The target was the S-adenosylmethionine decarboxylase proenzyme from Pseudomonadota, possibly a single domain of it.

Target sequence: MDDAKRDPGPTTPTVAVPAFAPGLHLLADFWDCRGLRDAEGIERALRKAADACGATVLAVTLHGFGDTGGITGVALLAESHISIHTWPETGYAALDIFMCGRCDPRRAVPVLETHFAPGRVTVSEHRRG

Starting antibody Fv, numbered sequentially along each chain: VH: EVQLQQSGAELVKPGASVKLSCTASGFTITDSFIHWVKQRPEQGLEWIGRINPEFGRTKYDPKFQGKATITADTSSNSAYLQLSSLTSEDTAVYYCSRDGDSGSLDYWGQGTLVTVSA VL: DIQMTQSPSSLSASLGGKVTITCKASQDVFYVLAWYQHKPGKGPRLLIHYADDLEPGIPSRFSGSGSGRDYSFSISNLEPEDIATYYCLQAVTPSTFGGGTKLEIK

The predicted pose of the binder on its target:
């Protein structure tokens, strides 16, 4: 019988979240949406979502695709970004919301959900750093 | 010109059902959500629910669960509100409205009066 | 459900004056709140969406502000046509209206 401990187990202290964390990155998938062709509406939604997180918008850049009406773009923030790509032909939007540790990117999700009114939402969270 | 044309006034007996219509012109209803709103005599506005006509997905205020059913027919560019088991509490004007984004109701129908009377 | 408390329930003001109406939500509504004007015999009219974005064609004497749970709506330079009942609507589903504010001009 070997004497090696198999696992340090519960003696590992509960680790406080490190004082420095580069950010939290959300990946959000929205299905059965409205408003996926509306660049002006999408810009308003991205700006309000950033405001809800306490973030500062530096610029918003959106590009429309002529044959589908889809929109791709980004809100550039002092605290990082919110990006979106829409597929109106299927009712789908892919969003990512990345913010440094002083902003809470989760607060963007209710704004975006209300704007696009998806039938189904999934959100995954990823610590960066 | 965006318009929502609602069906005419209804006089119905308690316990019956009624189906109200809302026909859109100047836009395709699958490009938006359609909401229904109730106003009892001398009362405020009450949100009933909404439908995404493209996918048929609905949401209701809990107080209207079992009372109201919202449907859409994309071929006629119309949405419908069915009210079941009518009582005097259902006497009201019913509005349909368009929601293009953000839940803001930018165009409204003229309203349909439903009167429930024995 | 999110409860909306709208204040005041009625008010009276002079032509050319200013009024302010408030809506307080029981929880955060994330700016997704709109203001409506409703006159008898007509459907409601959207004035402001996203708390502070004025609808096209609405006079600039109408304004909105607020965040979180607390929202305000103001009409400046009151005109006779402003006699109406005003409602807020929060759009976090299920949506809820405020109780309304009946405005008279004396």
């Amino acid at each position: 019988m070997d004497d090696a401990k198999r696992d340090p187990g519960p003696t590992t202290p509960t680790v406080a979240v490190p004082a420095f964390a580069p950010g939290l990155h959300l990946l959000a998938d929205f299905w059965d949406c409205r408003g996926l062709r509306d660049a002006e509406g999408i810009e308003r939604a991205l700006r309000k979502a950033a405001d809800a997180c306490g973030a500062t918008v530096l610029a918003v850049t959106l590009h429309g695709f002529g044959d589908t009406g889809g929109i791709t773009g980004v809100a550039l923030l002092a605290e990082s970004h919110i990006s979106i790509h829409t597929w109106p032909e299927t009712g789908y939007a892919a969003l990512d919301i990345f913010m440094c540790g002083r902003c809470d990117p989760r607060r963007a999700v209710p704004v975006l959900e209300t704007h696009f009114a998806p039938g189904r939402v999934t959100v995954s969270e990823h610590r960066r750093g | 010109e965006v318009q929502l044309q609602q069906s005419g006034a209804e006089l119905v007996k308690p316990g019956a059902s009624v189906k109200l219509s809302c026909t859109a012109s100047g836009f395709t209803i699958t490009d938006s959500f359609i909401h229904w709103v109730k106003q009892r005599p001398e009362q405020g506005l009450e949100w009933i629910g909404r439908i995404n006509p493209e996918f048929g997905r609905t949401k209701y205020d809990p107080k209207f669960q079992g009372k109201a059913t919202i449907t859409a027919d994309t071929s006629s560019n119309s949405a419908y509100l069915q009210l079941s088991s009518l009582t005097s509490e259902d006497t009201a004007v019913y509005y349909c409205s368009r929601d293009g984004d953000s839940g803001s109701l930018d165009y409204w129908g003229q309203g349909t009066l439903v009167t429930v009377s024995a | 459900d999110i409860q909306m408390t709208q204040s005041p329930s009625s008010l009276s003001a002079s032509l050319g004056g200013k009024v302010t109406i408030t809506c307080k939500a029981s929880q955060d509504v994330f700016y997704v709140l709109a203001w409506y004007q409703h006159k008898p015999g007509k459907g409601p009219r959207l004035l402001i969406h996203y708390a502070d974005d004025l609808e096209p064609g609405i006079p600039s004497r109408f304004s909105g502000s607020g965040s979180g749970r607390d929202y305000s709506f103001s009409i400046s330079n009151l005109e006779p046509e402003d006699i109406a009942t005003y409602y807020c609507l929060q759009a976090v589903t299920p949506s809820t209206f405020g109780g309304g504010t009946k405005l008279e001009i004396k």

All structures here were modeled, so every effect on binding is a prediction, not a measurement.

The first variant put glutamate in place of VH Phe33 and glutamine in place of VH Arg57, and it ranked worse than the starting design. VH Glu33 added a salt bridge to target Arg34, while VH Gln57 reduced a salt bridge with target Asp32 to a hydrogen bond. Losing either that charge pair or the hydrophobic ring may have outweighed the gain.

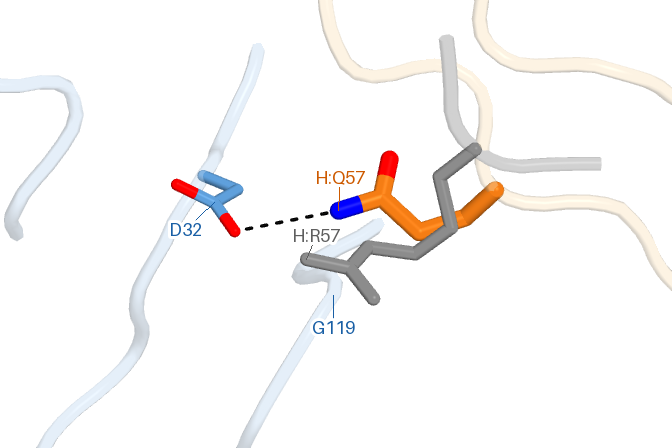
Glutamine (orange) in place of VH Arg57 (gray), with target Asp32 and Gly119 (blue). Dashes in these pictures mark polar contacts in a single prediction; the discussion ignores those that don't recur across predictions.

Glutamate in place of VH Asp101, with aspartate in place of VH Ser102, was predicted to be deleterious. VH Glu101 kept the salt bridge to target Arg44 and added backbone hydrogen bonds. VH Asp102 lost serine's backbone hydrogen bond to target His115, perhaps leaving a charge without a partner.

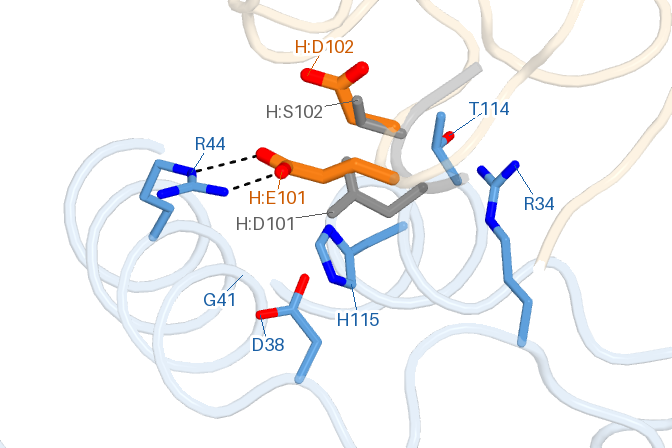
VH Glu101 and Asp102, with target Arg34, Asp38, Arg44 and His115.

Arginine in place of VH Glu54 and lysine in place of VH Gly100 ranked better, making this variant the current lead. Neither old residue had offered much contact. VH Arg54, in CDR-H2, hydrogen-bonded to the backbone of target Pro88 and Glu89, and VH Lys100, in CDR-H3, formed a salt bridge with target Asp38. Either long, basic side chain could have supplied the gain.

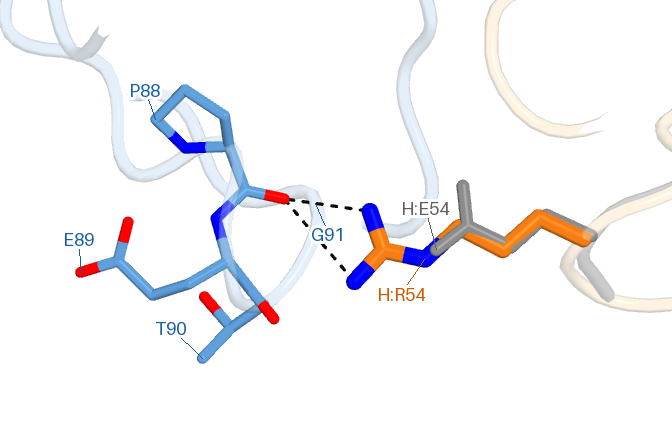
Arginine in place of VH Glu54, with the target segment from Pro88 to Gly91.

With isoleucine in place of VH Asp99 and aspartate in place of VL Val92, the predicted effect was strongly negative. The complex could not be modeled reliably, so the new contacts were unknown. VL Val92 had only grazed target Thr114, whereas VH Asp99 had paired with target Arg34, making that lost salt bridge a plausible cause.

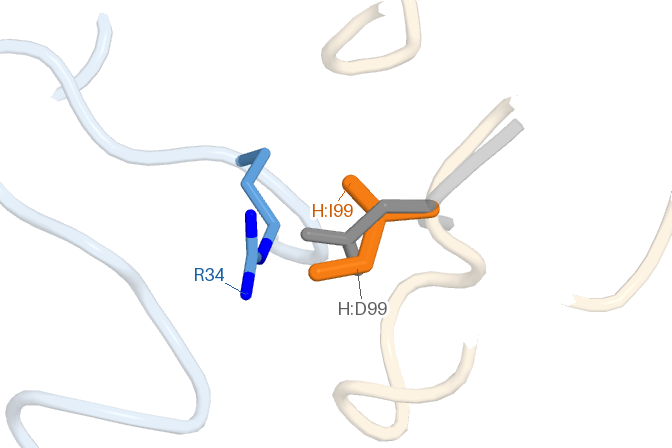
Isoleucine in place of VH Asp99, overlaid on the earlier pose, with target Arg34.

Tyrosine in place of VH Phe55, together with arginine in place of VL Tyr50, ranked far worse. Again no dependable binding arrangement emerged. VH Phe55 had rested against target Asp32, while VL Tyr50 had lain along target Arg44 and Lys48 and hydrogen-bonded to target His115. An arginine among those basic residues might have been repelled.

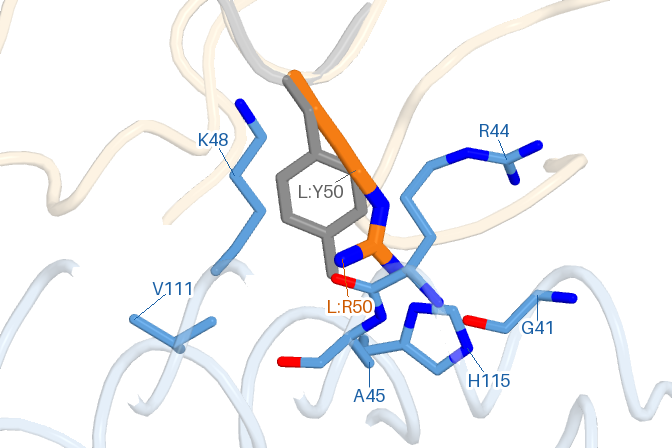
Arginine in place of VL Tyr50, overlaid on the earlier pose, with target Arg44, Lys48 and His115.

A variant with tryptophan in place of VH Phe33 and asparagine in place of VH Phe55 was far inferior by the score. VH Trp33 still met target Arg34 and Ala117, but VH Asn55 nearly lost touch with target Asp32. VH Arg54 and Lys100 also lost their earlier bonds, suggesting that the bulkier ring or the reduced packing had shifted the loops.

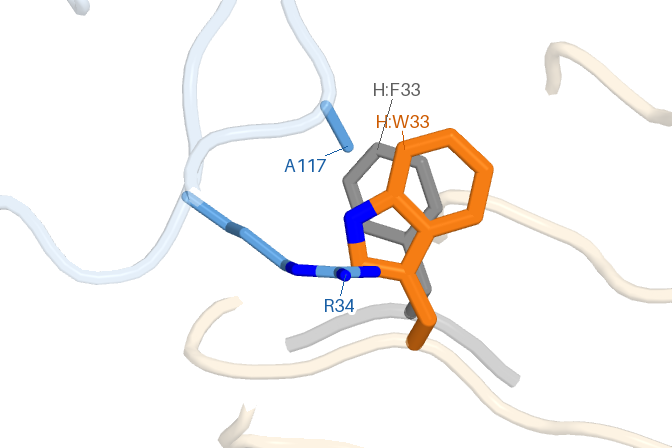
Tryptophan in place of VH Phe33, with target Arg34 and Ala117.

Glutamate in place of VH Asp101, this time with histidine in place of VL Val92, was predicted to be beneficial, and both swaps entered the current lead. The longer acid restored a salt bridge to target Arg44 that the previous lead had lacked. VL His92, in CDR-L3, reached the target helix, touching its Pro110 and hydrogen-bonding to its Thr114. The two contributions could not be separated.

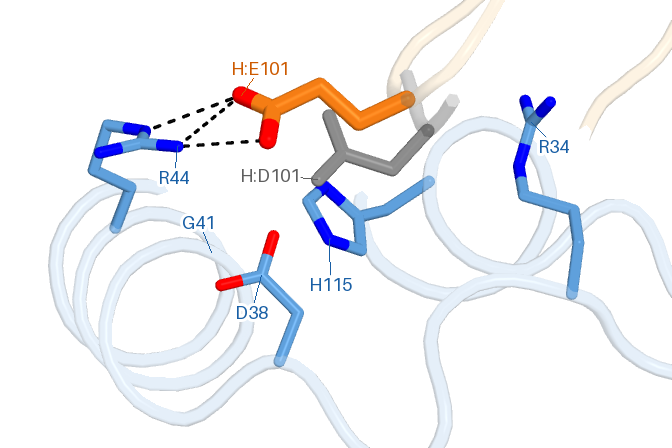
Glutamate in place of VH Asp101, with target Asp38, Arg44 and His115.

Isoleucine in place of VH Ser102 and leucine in place of VL His92 had a large negative predicted effect. VH Ile102 pressed against target Thr114 and His115, which serine had by then only brushed. VL Leu92 lost the hydrogen bond and most of the contact that histidine had made. The branched isoleucine may have crowded the site, though neither swap was tested alone.

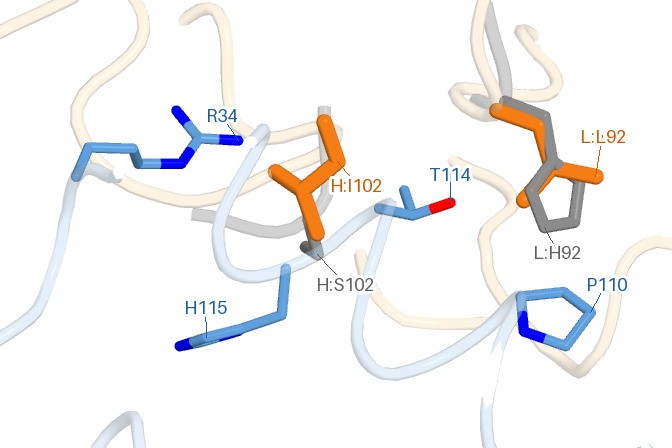
VH Ile102 and VL Leu92, with target Arg34, Pro110, Thr114 and His115.

Leucine in place of VH Phe33 was superior by the score and was carried into the current lead. Both side chains sat against target Arg34 and Ala117, so the contacts did not explain the gain. A smaller hydrophobic residue may simply have fitted this CDR-H1 position better.

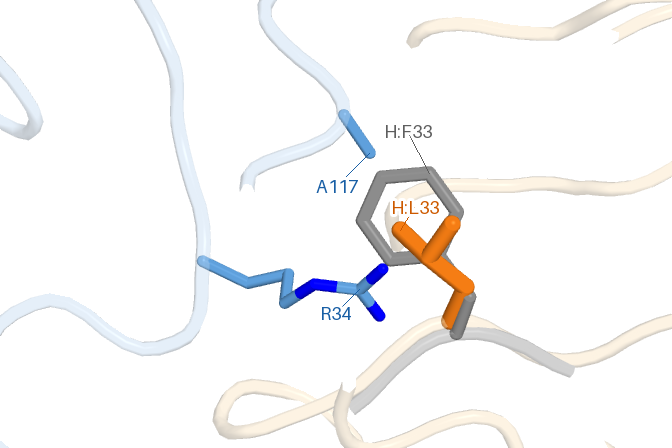
Leucine in place of VH Phe33, with target Arg34 and Ala117.

Glutamate in place of VL Asp53 was predicted to be neutral and was not kept. A salt bridge with target Lys48 became simple packing. Neighboring VL Asp52 also paired with that lysine, which may have made the bridge dispensable.

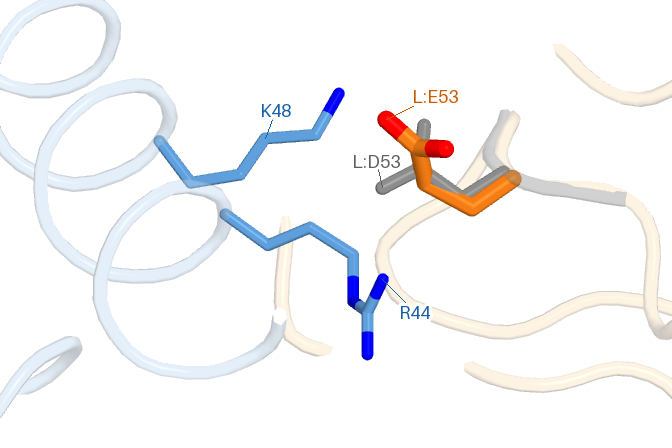
Glutamate in place of VL Asp53, with target Arg44 and Lys48.

Threonine in place of VH Asp99, combined with arginine in place of VH Ser102, was predicted to be strongly deleterious. VH Thr99 touched target Arg34 but lost both the salt bridge and a backbone hydrogen bond. VH Arg102 brought positive charge near target Arg44, whose bridge to VH Glu101 disappeared. Both swaps appeared to work against the target's basic surface.

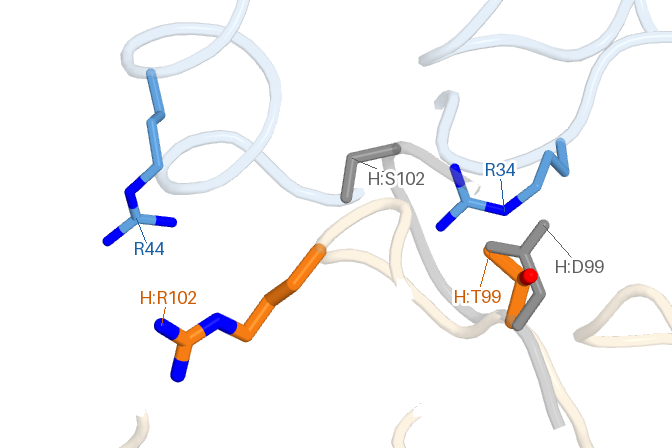
VH Thr99 and Arg102, with the previous binder overlaid on the new pose, beside target Arg34 and Arg44.

Glutamate in place of VH Ser102 ranked worse on its own. It gained a salt bridge to target Lys48 and a hydrogen bond to target His115, but VL Tyr31 lost contact with target Asp51 and Ala52. Accommodating the larger side chain may have cost more than the new bonds returned.

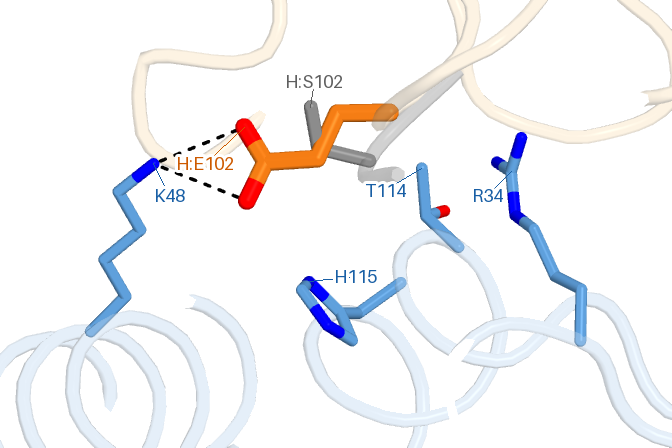
Glutamate in place of VH Ser102, with target Arg34, Lys48, Thr114 and His115.

Phenylalanine in place of VL Tyr31 and methionine in place of VL His92 ranked about level with the current lead, which stayed. VL Phe31 kept the contacts with target Asp51 and Ala52 and added target Lys48, while VL Met92 lost the hydrogen bond to target Thr114. Either the effects canceled, or neither the tyrosine hydroxyl nor the histidine bond mattered much.

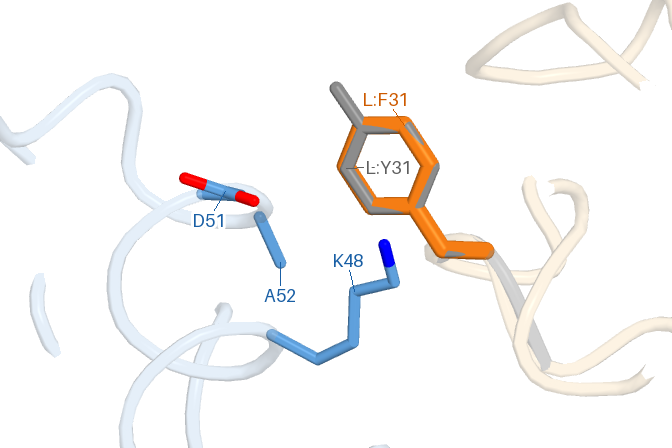
Phenylalanine in place of VL Tyr31, with target Lys48, Asp51 and Ala52.

For tyrosine in place of VH Glu101 and tryptophan in place of VL Asp53, the predicted effect was negligible, and neither was adopted. VH Tyr101 hydrogen-bonded to target Arg44 and lay against target Asp38, Gly41 and His115. VL Trp53 covered target Arg44 and Lys48. Aromatic packing, and the removal of an acid beside target Asp38, may have offset the lost salt bridges.

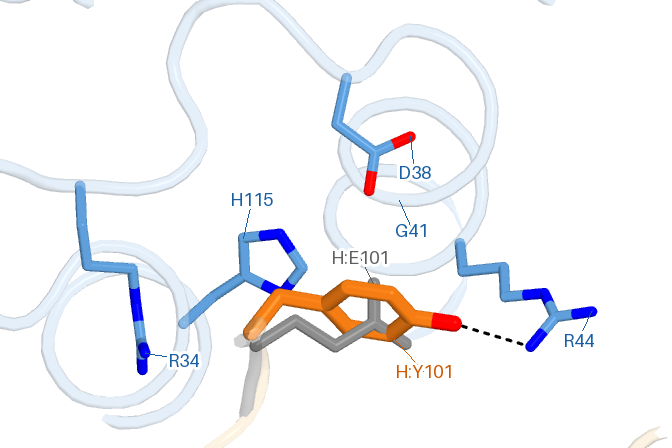
Tyrosine in place of VH Glu101, with target Asp38, Gly41, Arg44 and His115.

Glycine in place of VH Asp99 was inferior by the score. The backbone hydrogen bond to target Arg34 survived, but the salt bridge did not. This single swap supported a role for the carboxylate, although glycine may also have loosened CDR-H3.

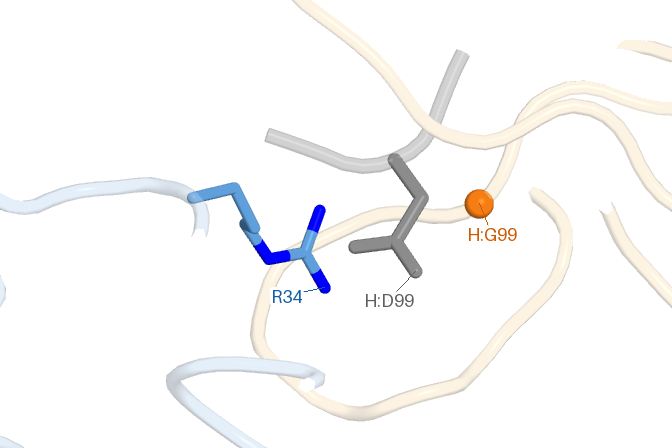
Glycine in place of VH Asp99, with target Arg34.

The best design overall carried VH Leu33, Arg54, Lys100 and Glu101 with VL His92. It ranked far better than the start, and its interface was predicted with confidence.

Final sequence: VH: EVQLQQSGAELVKPGASVKLSCTASGFTITDSLIHWVKQRPEQGLEWIGRINPRFGRTKYDPKFQGKATITADTSSNSAYLQLSSLTSEDTAVYYCSRDKESGSLDYWGQGTLVTVSA VL: DIQMTQSPSSLSASLGGKVTITCKASQDVFYVLAWYQHKPGKGPRLLIHYADDLEPGIPSRFSGSGSGRDYSFSISNLEPEDIATYYCLQAHTPSTFGGGTKLEIK

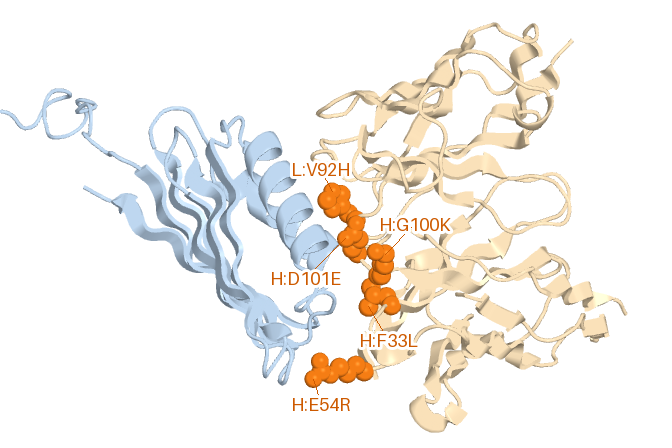
The final complex, with the target pale blue, the binder pale orange and the side chains changed from the start as orange spheres.

The predictions favored a binder that met the target's basic residues with acids, above all VH Asp99 against target Arg34, flanked by a modest hydrophobic residue, VH Leu33. VH Glu101 paired with target Arg44, VL Asp52 and Asp53 with target Lys48, and VL Asp28 with target Arg107, although VH 101 and VL 53 together tolerated aromatics.

Around target Asp32 and the Pro88–Glu89 loop, the favored set was VH Arg54, Phe55 and Arg57, with the arginines supplying hydrogen bonds and a salt bridge. VH Lys100 arrived with Arg54 but ended near the like charge of target Arg44, so its own value remained uncertain. Along the target helices, the best design used the rings of VL Phe30, Tyr31, Tyr50 and His92 for packing.

The predictions argued against removing the acid at VH 99 or enlarging VH Ser102, even to gain bonds. Less certainly, because these swaps came in pairs, they also disfavored a bulky or acidic residue at VH 33 and a positive charge at VL 50.